# A minibinder at the strands and loops of a DUF3237 protein

The target is a DUF3237 family protein from Thiospirochaeta perfilievii.

Target sequence: MEYMDNANWQEVIKIDVNITNIEKVESNNSQVVMISFDGTASGEFFNGSILPGAVDTQKQISDKMLSLSARYILSGKDFMDQNCKIFIENNGIVKEGDNIFYATPKILTDSTNLKWLESASLESHVIPHKNGVEVLIFSTQYK

Starting binder sequence: MRFYRFGPFYIYQTADGEFIVISPEGIEYDEDTGEVYVYDEDGEYVDDPELEEELADFFEEEQ

Folding the sequences together gives this model.
Amino acid sequence: MEYMDNANWQEVIKIDVNITNIEKVESNNSQVVMISFDGTASGEFFNGSILPGAVDTQKQISDKMLSLSARYILSGKDFMDQNCKIFIENNGIVKEGDNIFYATPKILTDSTNLKWLESASLESHVIPHKNGVEVLIFSTQYK
Amino acid sequence: MRFYRFGPFYIYQTADGEFIVISPEGIEYDEDTGEVYVYDEDGEYVDDPELEEELADFFEEEQ
């Protein structure tokens, strides 16, 4: 099988997510789960940590579908060693039976050096990891 | 309940408050005995009787 992340896709941020709390509300045919987390981020362009308040909200849409919405802020240093923050919003829908966790995150940052991430074509991959997950964010653009 | 959906994965919270992320591929169900066995991302057996019992109940309800 050919590697799908050819030379056009580059890992730009790796996020090691550690789950800290889970809260759930159920109603007759609906449920919402809020997953709190902390962790760190690393990579060629940015290194830092996840600020308090990071949460992934999962909603049952139907018997076989979940919507996911993760929102969090990273705080750290960009590749020019300047302090900055990166807001990430990652939304997706997962069907029952899916074993692939891909999504298209959106980024906002106060780093002038990383501003290109706000308009880049991004894809995130989520991989199970001890005590949480590893989130890999890939881009086809570097501008 | 200490067992949650997380996208295509499951999250189990142990009695100690730790979280284990479980891929469906790491769950084995023995239809003859009704027993469930769980393996982590490294293929190592997760020895947690409470998790096994909760998953067995889950599979019976899900058909």

All structures and binding outcomes described here are computed predictions, not measurements.

## The phenylalanines of the binder's strands

The first step is F6R, which, relative to the starting design, is predicted to disfavor complex formation with the target. F6, on the binder's first strand, lies against the target's I35, Q58, F101 and V133, a largely nonpolar group. With arginine, the binder cannot be placed on the target with confidence, so there are no new contacts to compare. A charged group is costly to withdraw from water, and this site probably offers too little in return. The starting design remains the running best.

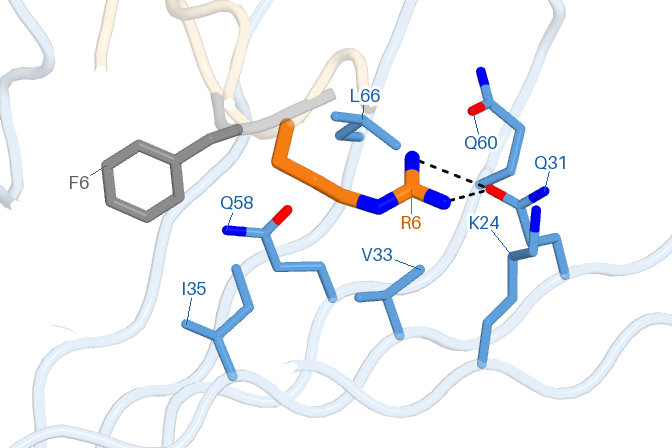
F6R near the target's I35, Q58 and L66, with the old side chain in gray, the new one in orange and target residues in blue. Here and below, any dashes link polar atoms that lie close in one sampled model; the text goes by what most predictions agree on, which may be fewer bonds.

The next mutation, F9I, is expected to make the binder bind the target worse. From the second strand, F9 rests on the target's F101, V126 and P128, whereas the isoleucine variant yields no reliable arrangement of the complex. Both side chains are hydrophobic, so oiliness alone seems insufficient. A flat ring may cover this surface in a way that a shorter, branched side chain cannot.

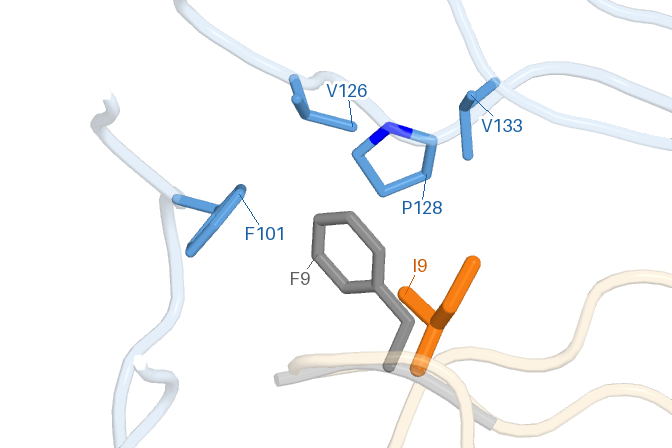
F9I beside the target's F101, V126, P128 and V133.

For F19G, the predicted effect on affinity is detrimental. The binder's F19, on the third strand, spreads across the target's I19, T20, N21 and I22. With glycine, the placement of the binder becomes uncertain. Glycine removes the side chain altogether and tends to loosen a β-strand, so both lost surface and lost rigidity could contribute.

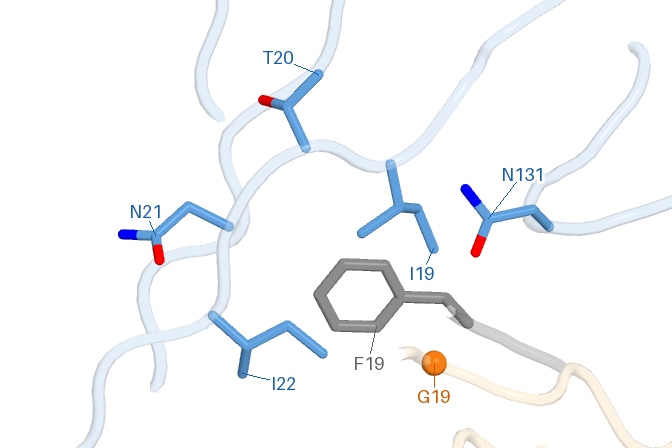
F19G next to the target's I19, T20, N21 and I22.

## The polar margins of the interface

With E41Q introduced, the modelled affinity of the binder for the target holds about steady. E41, in a binder loop, forms a hydrogen bond to the backbone of the target's K130. Glutamine lies against the target's P128 and H129 instead, and elsewhere the binder's R5 gains a backbone hydrogen bond to the target's Q58. The negative charge therefore appears dispensable, with the new contacts perhaps offsetting the old one. The mutation is not carried forward.

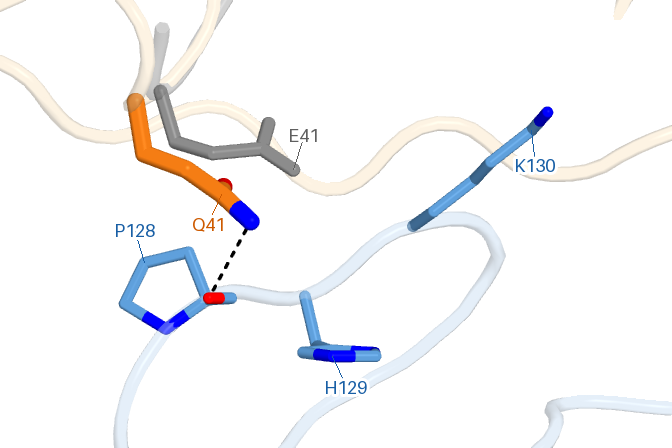
E41Q alongside the target's P128, H129 and K130.

Relative to the running best, R5N seems to leave predicted complex formation essentially unaffected. On the first strand, R5 leans on the target's L66, while the shorter asparagine only grazes L66 and Q58. The binder's E41 also comes to rest against the target's P128. The length and charge of arginine apparently contribute little here, and the running best is unchanged.

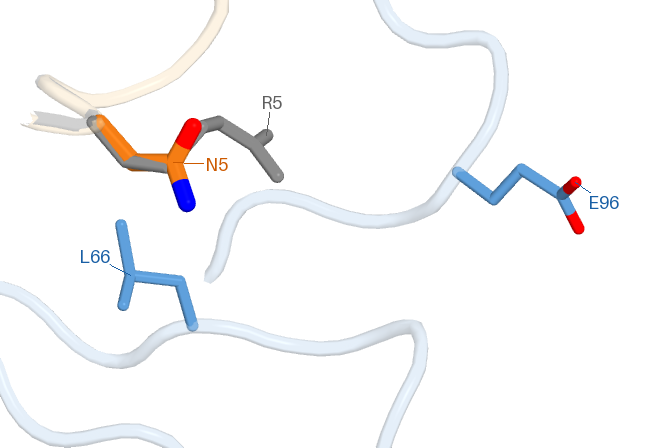
R5N near the target's L66 and E96.

M1E, at the binder's N-terminus, is predicted to make it bind the target better. Methionine makes only a glancing contact with the target's K24, but glutamate forms a salt bridge with it, despite also lying near the like charge of the target's E26. The first strand adjusts as well: R5 gains the backbone hydrogen bond to the target's Q58, and F6 exchanges the target's F101 for L68. Pairing an exposed lysine with an acid is a plausible source of the gain, though these shifts may share in it. The M1E design becomes the running best.

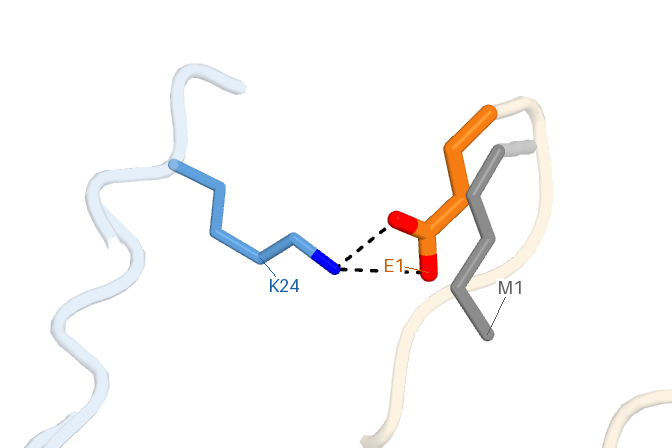
M1E and the target's K24.

## The strand faces, the N-terminus and the turn

For F19H, no appreciable effect on affinity is expected. The histidine keeps the phenylalanine's contacts with the target's I19, T20 and I22 but not with N21. It adds a hydrogen bond to the backbone of the target's I19, and its own backbone bonds to the target's N131. Set beside F19G, this suggests that the position benefits from a side chain that covers the target strand, and that a polar ring can serve. F19 stays in the running best.

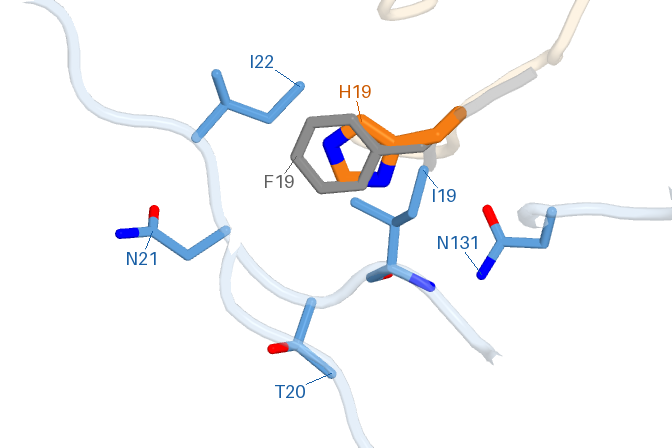
F19H with the target's I19, T20, N21, I22 and N131.

With I11V introduced, the computed affinity stays much the same. On the binder's second strand, isoleucine and valine both touch the target's I19 and I22. Valine is smaller by a methylene group but retains the β-branched, nonpolar character that suits a strand facing aliphatic residues. The extra carbon seems to matter little, and I11 is retained.

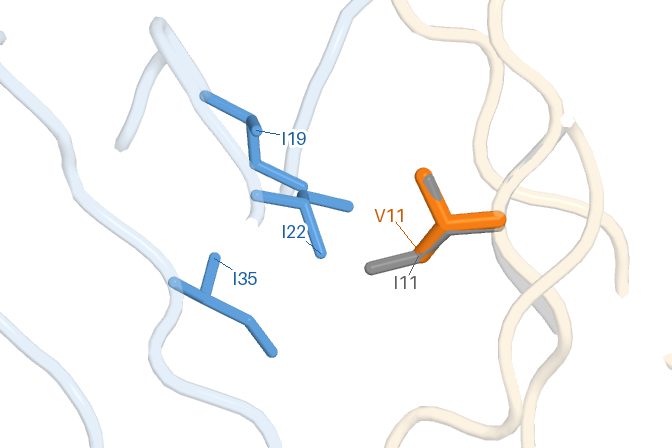
I11V facing the target's I19, I22 and I35.

Relative to the running best, E1D is predicted to leave complex formation more or less unaffected. Aspartate preserves the salt bridge to the target's K24 and no longer sits close to the target's E26, a relief that brings no clear benefit. Together with M1E, this points to the acidic group mattering more than its exact reach. The running best keeps E1.

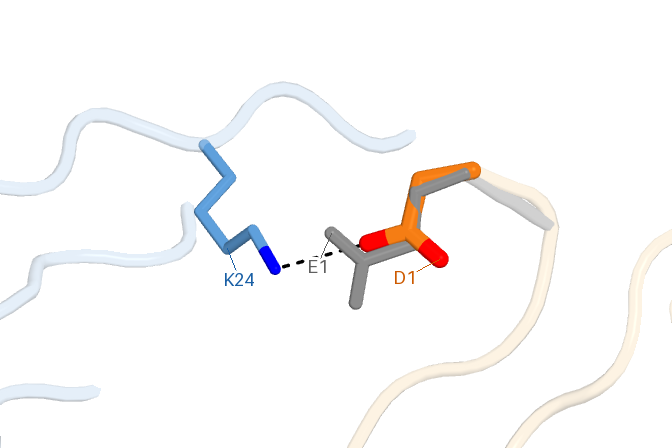
E1D and the target's K24.

G7I is expected to make the binder bind the target far worse. G7 lies in the turn between the first two strands, where its backbone forms a hydrogen bond to the target's Q58. The isoleucine variant has no trustworthy binding geometry. Glycine can adopt backbone angles that are difficult for other residues, especially β-branched ones, so the mutation may distort the turn that positions the binder's F6 and F9.

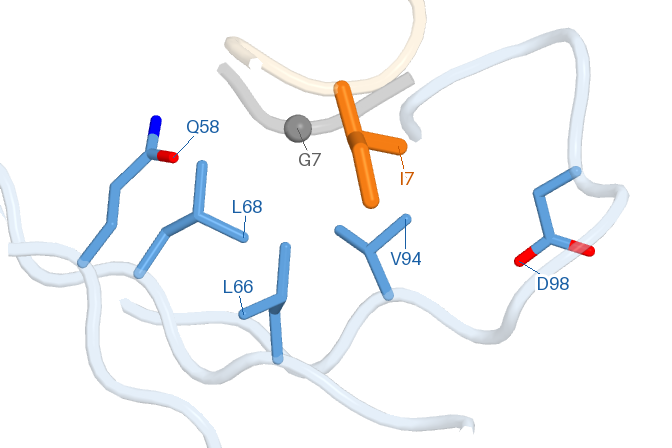
G7I amid the target's Q58, L66, L68, V94 and D98.

## The loop around binder position 41, and the helix

For E41A, the predicted effect on affinity is beneficial. In the running best, E41 lies against the target's K130, whereas alanine settles against the target's P128 and H129. The binder's third strand engages the same target loop more closely: F19 gains a backbone hydrogen bond to N131, and V21 both touches K130 and pairs with it backbone to backbone. In exchange, V21 leaves the target's P128 and the binder's F9 leaves the target's V126.

Glutamine reaches P128 and H129 too, without a gain, so neither those contacts nor the loss of charge seems a sufficient explanation. The small size of alanine may be what lets the backbones approach, although the glutamine variant lacks M1E and the comparison is imperfect. E41A joins M1E in the running best.

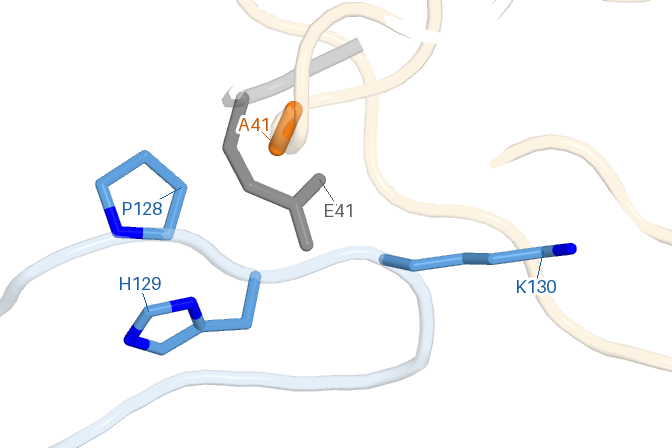
E41A beside the target's P128, H129 and K130.

With E54Q introduced, the modelled affinity falls. Position 54 is in the binder's helix, and neither glutamate nor glutamine keeps up any contact with the target. The salt bridge between the binder's E1 and the target's K24 disappears, but the contacts do not show how a change in the helix would cause this. An indirect effect on the binder's fold or charge balance is possible.

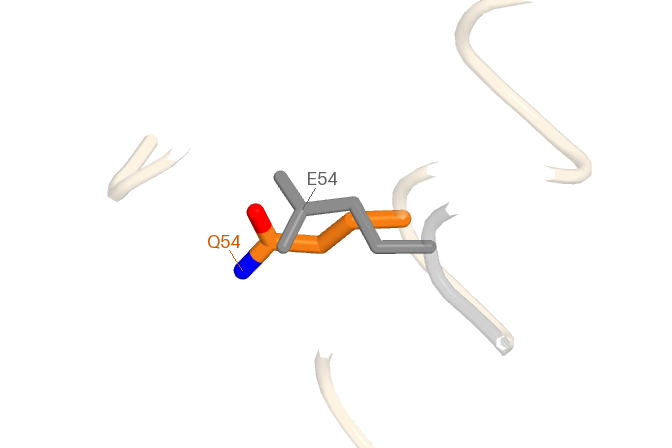
E54Q, with no target residue close enough to be drawn.

Relative to the running best, F59L seems to favor complex formation in the prediction. This position is also in the helix, and neither side chain makes a lasting contact with the target. Elsewhere, the binder's E18 gains a salt bridge with the target's K130. Leucine is a good helix former and might settle the binder's fold in a way that helps present E18, but the contacts do not establish that link. F59L is carried forward with M1E and E41A.

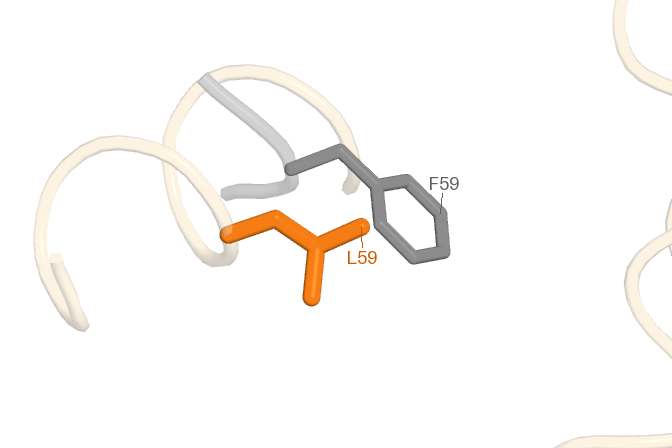
F59L, with no target residue near enough to appear.

## The first hairpin

G7Y is predicted to make the binder bind the target worse. Tyrosine keeps the backbone hydrogen bond that glycine makes to the target's Q58. It also reaches the target's L66, V94 and E96 and forms hydrogen bonds to the backbone of K95 and D98. Its neighbors lose ground, however: the binder's R5 gives up its backbone bond to the target's Q58, F6 loses the target's L68, and P8 loses the target's V94. As with isoleucine, a bulky side chain appears to disturb how the turn is seated. New contacts at one residue need not repay what is lost around it.

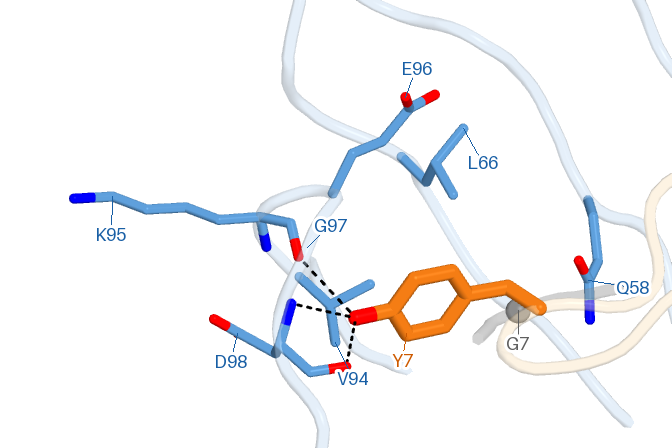
G7Y near the target's Q58, L66 and the stretch from V94 to D98.

For F6I, the expected effect on affinity is strongly detrimental. In the running best, F6 touches the target's I35, L68 and V133, and isoleucine retains only I35. The losses spread along the binder's strand, with Y4 leaving the target's K24 and both R5 and G7 losing their backbone hydrogen bonds to the target's Q58. The phenyl ring thus appears to act as an anchor, spanning a hydrophobic site and holding the adjacent backbone in position.

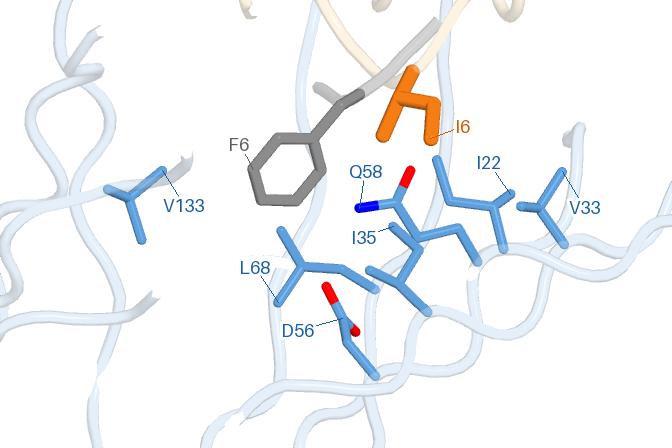
F6I among the target's I35, Q58, L68 and V133.

With F6H introduced, the predicted affinity drops. Histidine keeps the contact with the target's I35 and forms a hydrogen bond to the target's D56, but it misses L68 and V133. The penalty is milder than for isoleucine, perhaps because a flat ring or the new bond offers partial compensation. Arginine, isoleucine and histidine all fall short of phenylalanine, which suggests a site that favors a side chain both large and nonpolar.

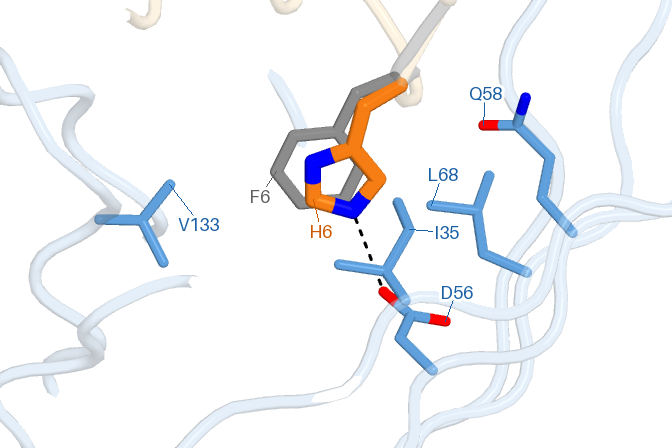
F6H with the target's I35, D56, L68 and V133.

Relative to the running best, F9A is predicted to disfavor complex formation. F9 rests on the target's P128 in this design, and alanine has no persistent contact with the target. The hairpin shifts, bringing the binder's F6 to the target's Q58 and P8 to the target's D98, while F6 loses L68 and R5 loses its backbone bond to Q58. In agreement with F9I, the ring seems to help seat the hairpin, more than its limited direct contact would suggest.

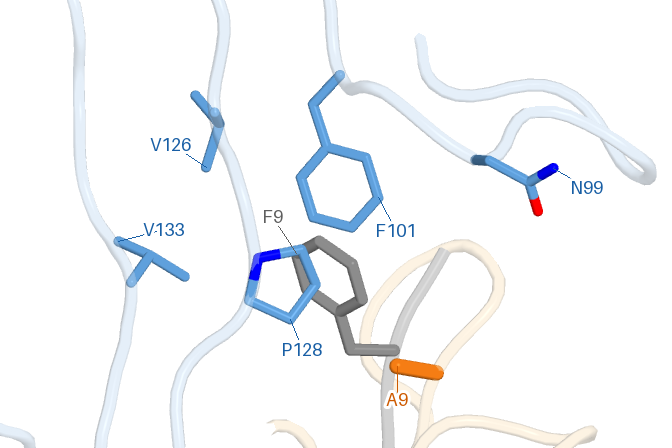
F9A near the target's F101, V126 and P128.

Y4I is expected to make the binder bind the target much worse. On the first strand, Y4 lies across the target's I22 and K24. Isoleucine keeps I22 but trades K24 for the target's V33, and farther away the binder's D42 loses a hydrogen bond to the target's H129. A tyrosine ring can cover both an aliphatic residue and the hydrocarbon stem of a lysine, and a compact side chain probably cannot bridge the two.

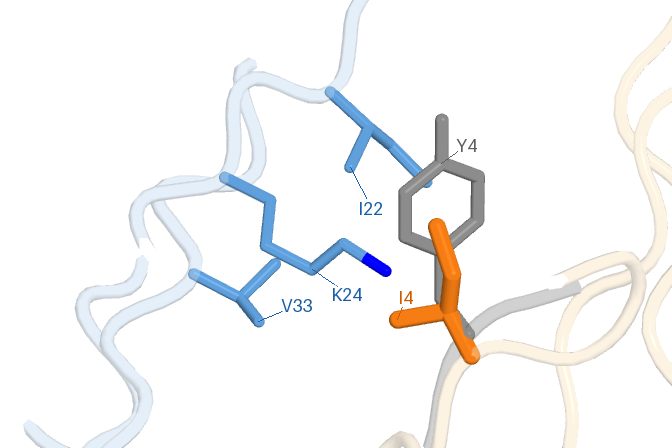
Y4I beside the target's I22, K24 and V33.

For Y4E, the computed effect on affinity is detrimental. Glutamate stays against the target's K24 and forms a salt bridge with it, but gives up I22. Elsewhere, the binder's R2 gains a hydrogen bond to the backbone of the target's I22, F6 reaches the target's I19, and I11 reaches the target's I35, yet these additions do not make up the loss. Isoleucine and glutamate each preserve a different part of tyrosine's footprint, and neither matches it. An acid near K24 seems useful at binder position 1, but not at the price of this ring.

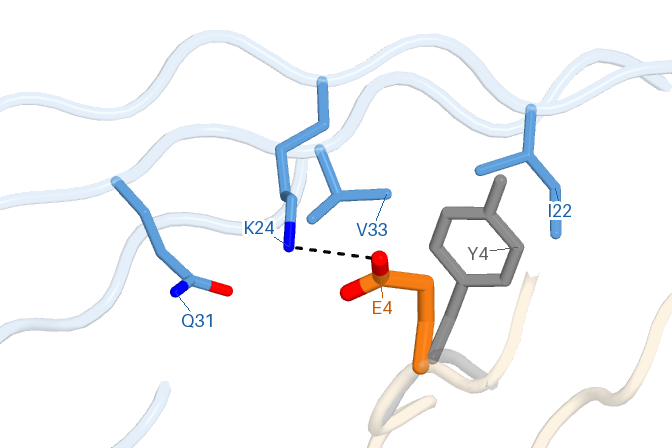
Y4E next to the target's I22, K24, Q31 and V33.

## The interface as a whole

The best design overall carries M1E, E41A and F59L. It is predicted to bind far better than the starting design, and its interface is modelled with confidence.

Final binder sequence: ERFYRFGPFYIYQTADGEFIVISPEGIEYDEDTGEVYVYDADGEYVDDPELEEELADFLEEEQ

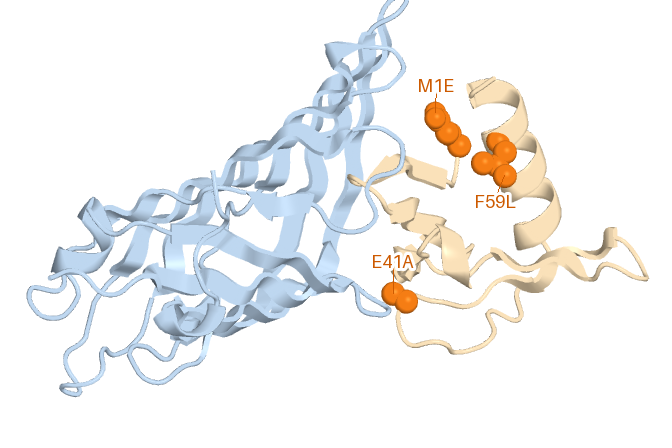
The final complex, with the target in pale blue, the binder in pale orange and the side chains that differ from the start as orange spheres.

The predictions favor a binder that presents aromatic rings to the target's strands and the adjoining P128. Binder position 6 prefers phenylalanine against the target's I35, L68 and V133, position 4 tyrosine across I22 and K24, and position 9 phenylalanine on P128. Position 19 accepts phenylalanine or histidine over the target's I19 to I22, and position 11 takes isoleucine or valine against I19 and I22. Glycine is favored at position 7, where its backbone joins that of the binder's R5 in bonding to the target's Q58. The side chain at position 5 appears less important.

At the target's loop from P128 to G132, the predictions favor a small alanine at binder position 41. Around it, the backbones of the binder's F19 and V21 and the acidic residues E18, D40 and D42 engage the target's H129, K130 and N131. Glutamate or aspartate is favored at binder position 1, although the salt bridge to the target's K24 is not a consistent feature of the models. In the helix, E54 and L59 are preferred for reasons the contacts leave open.

The changes to avoid, by these predictions, are smaller or charged replacements for the rings at binder positions 4, 6 and 9, bulk in the turn at position 7, and removal of the side chain at position 19. A new hydrogen bond or salt bridge is unlikely to help when it costs the fit of those rings.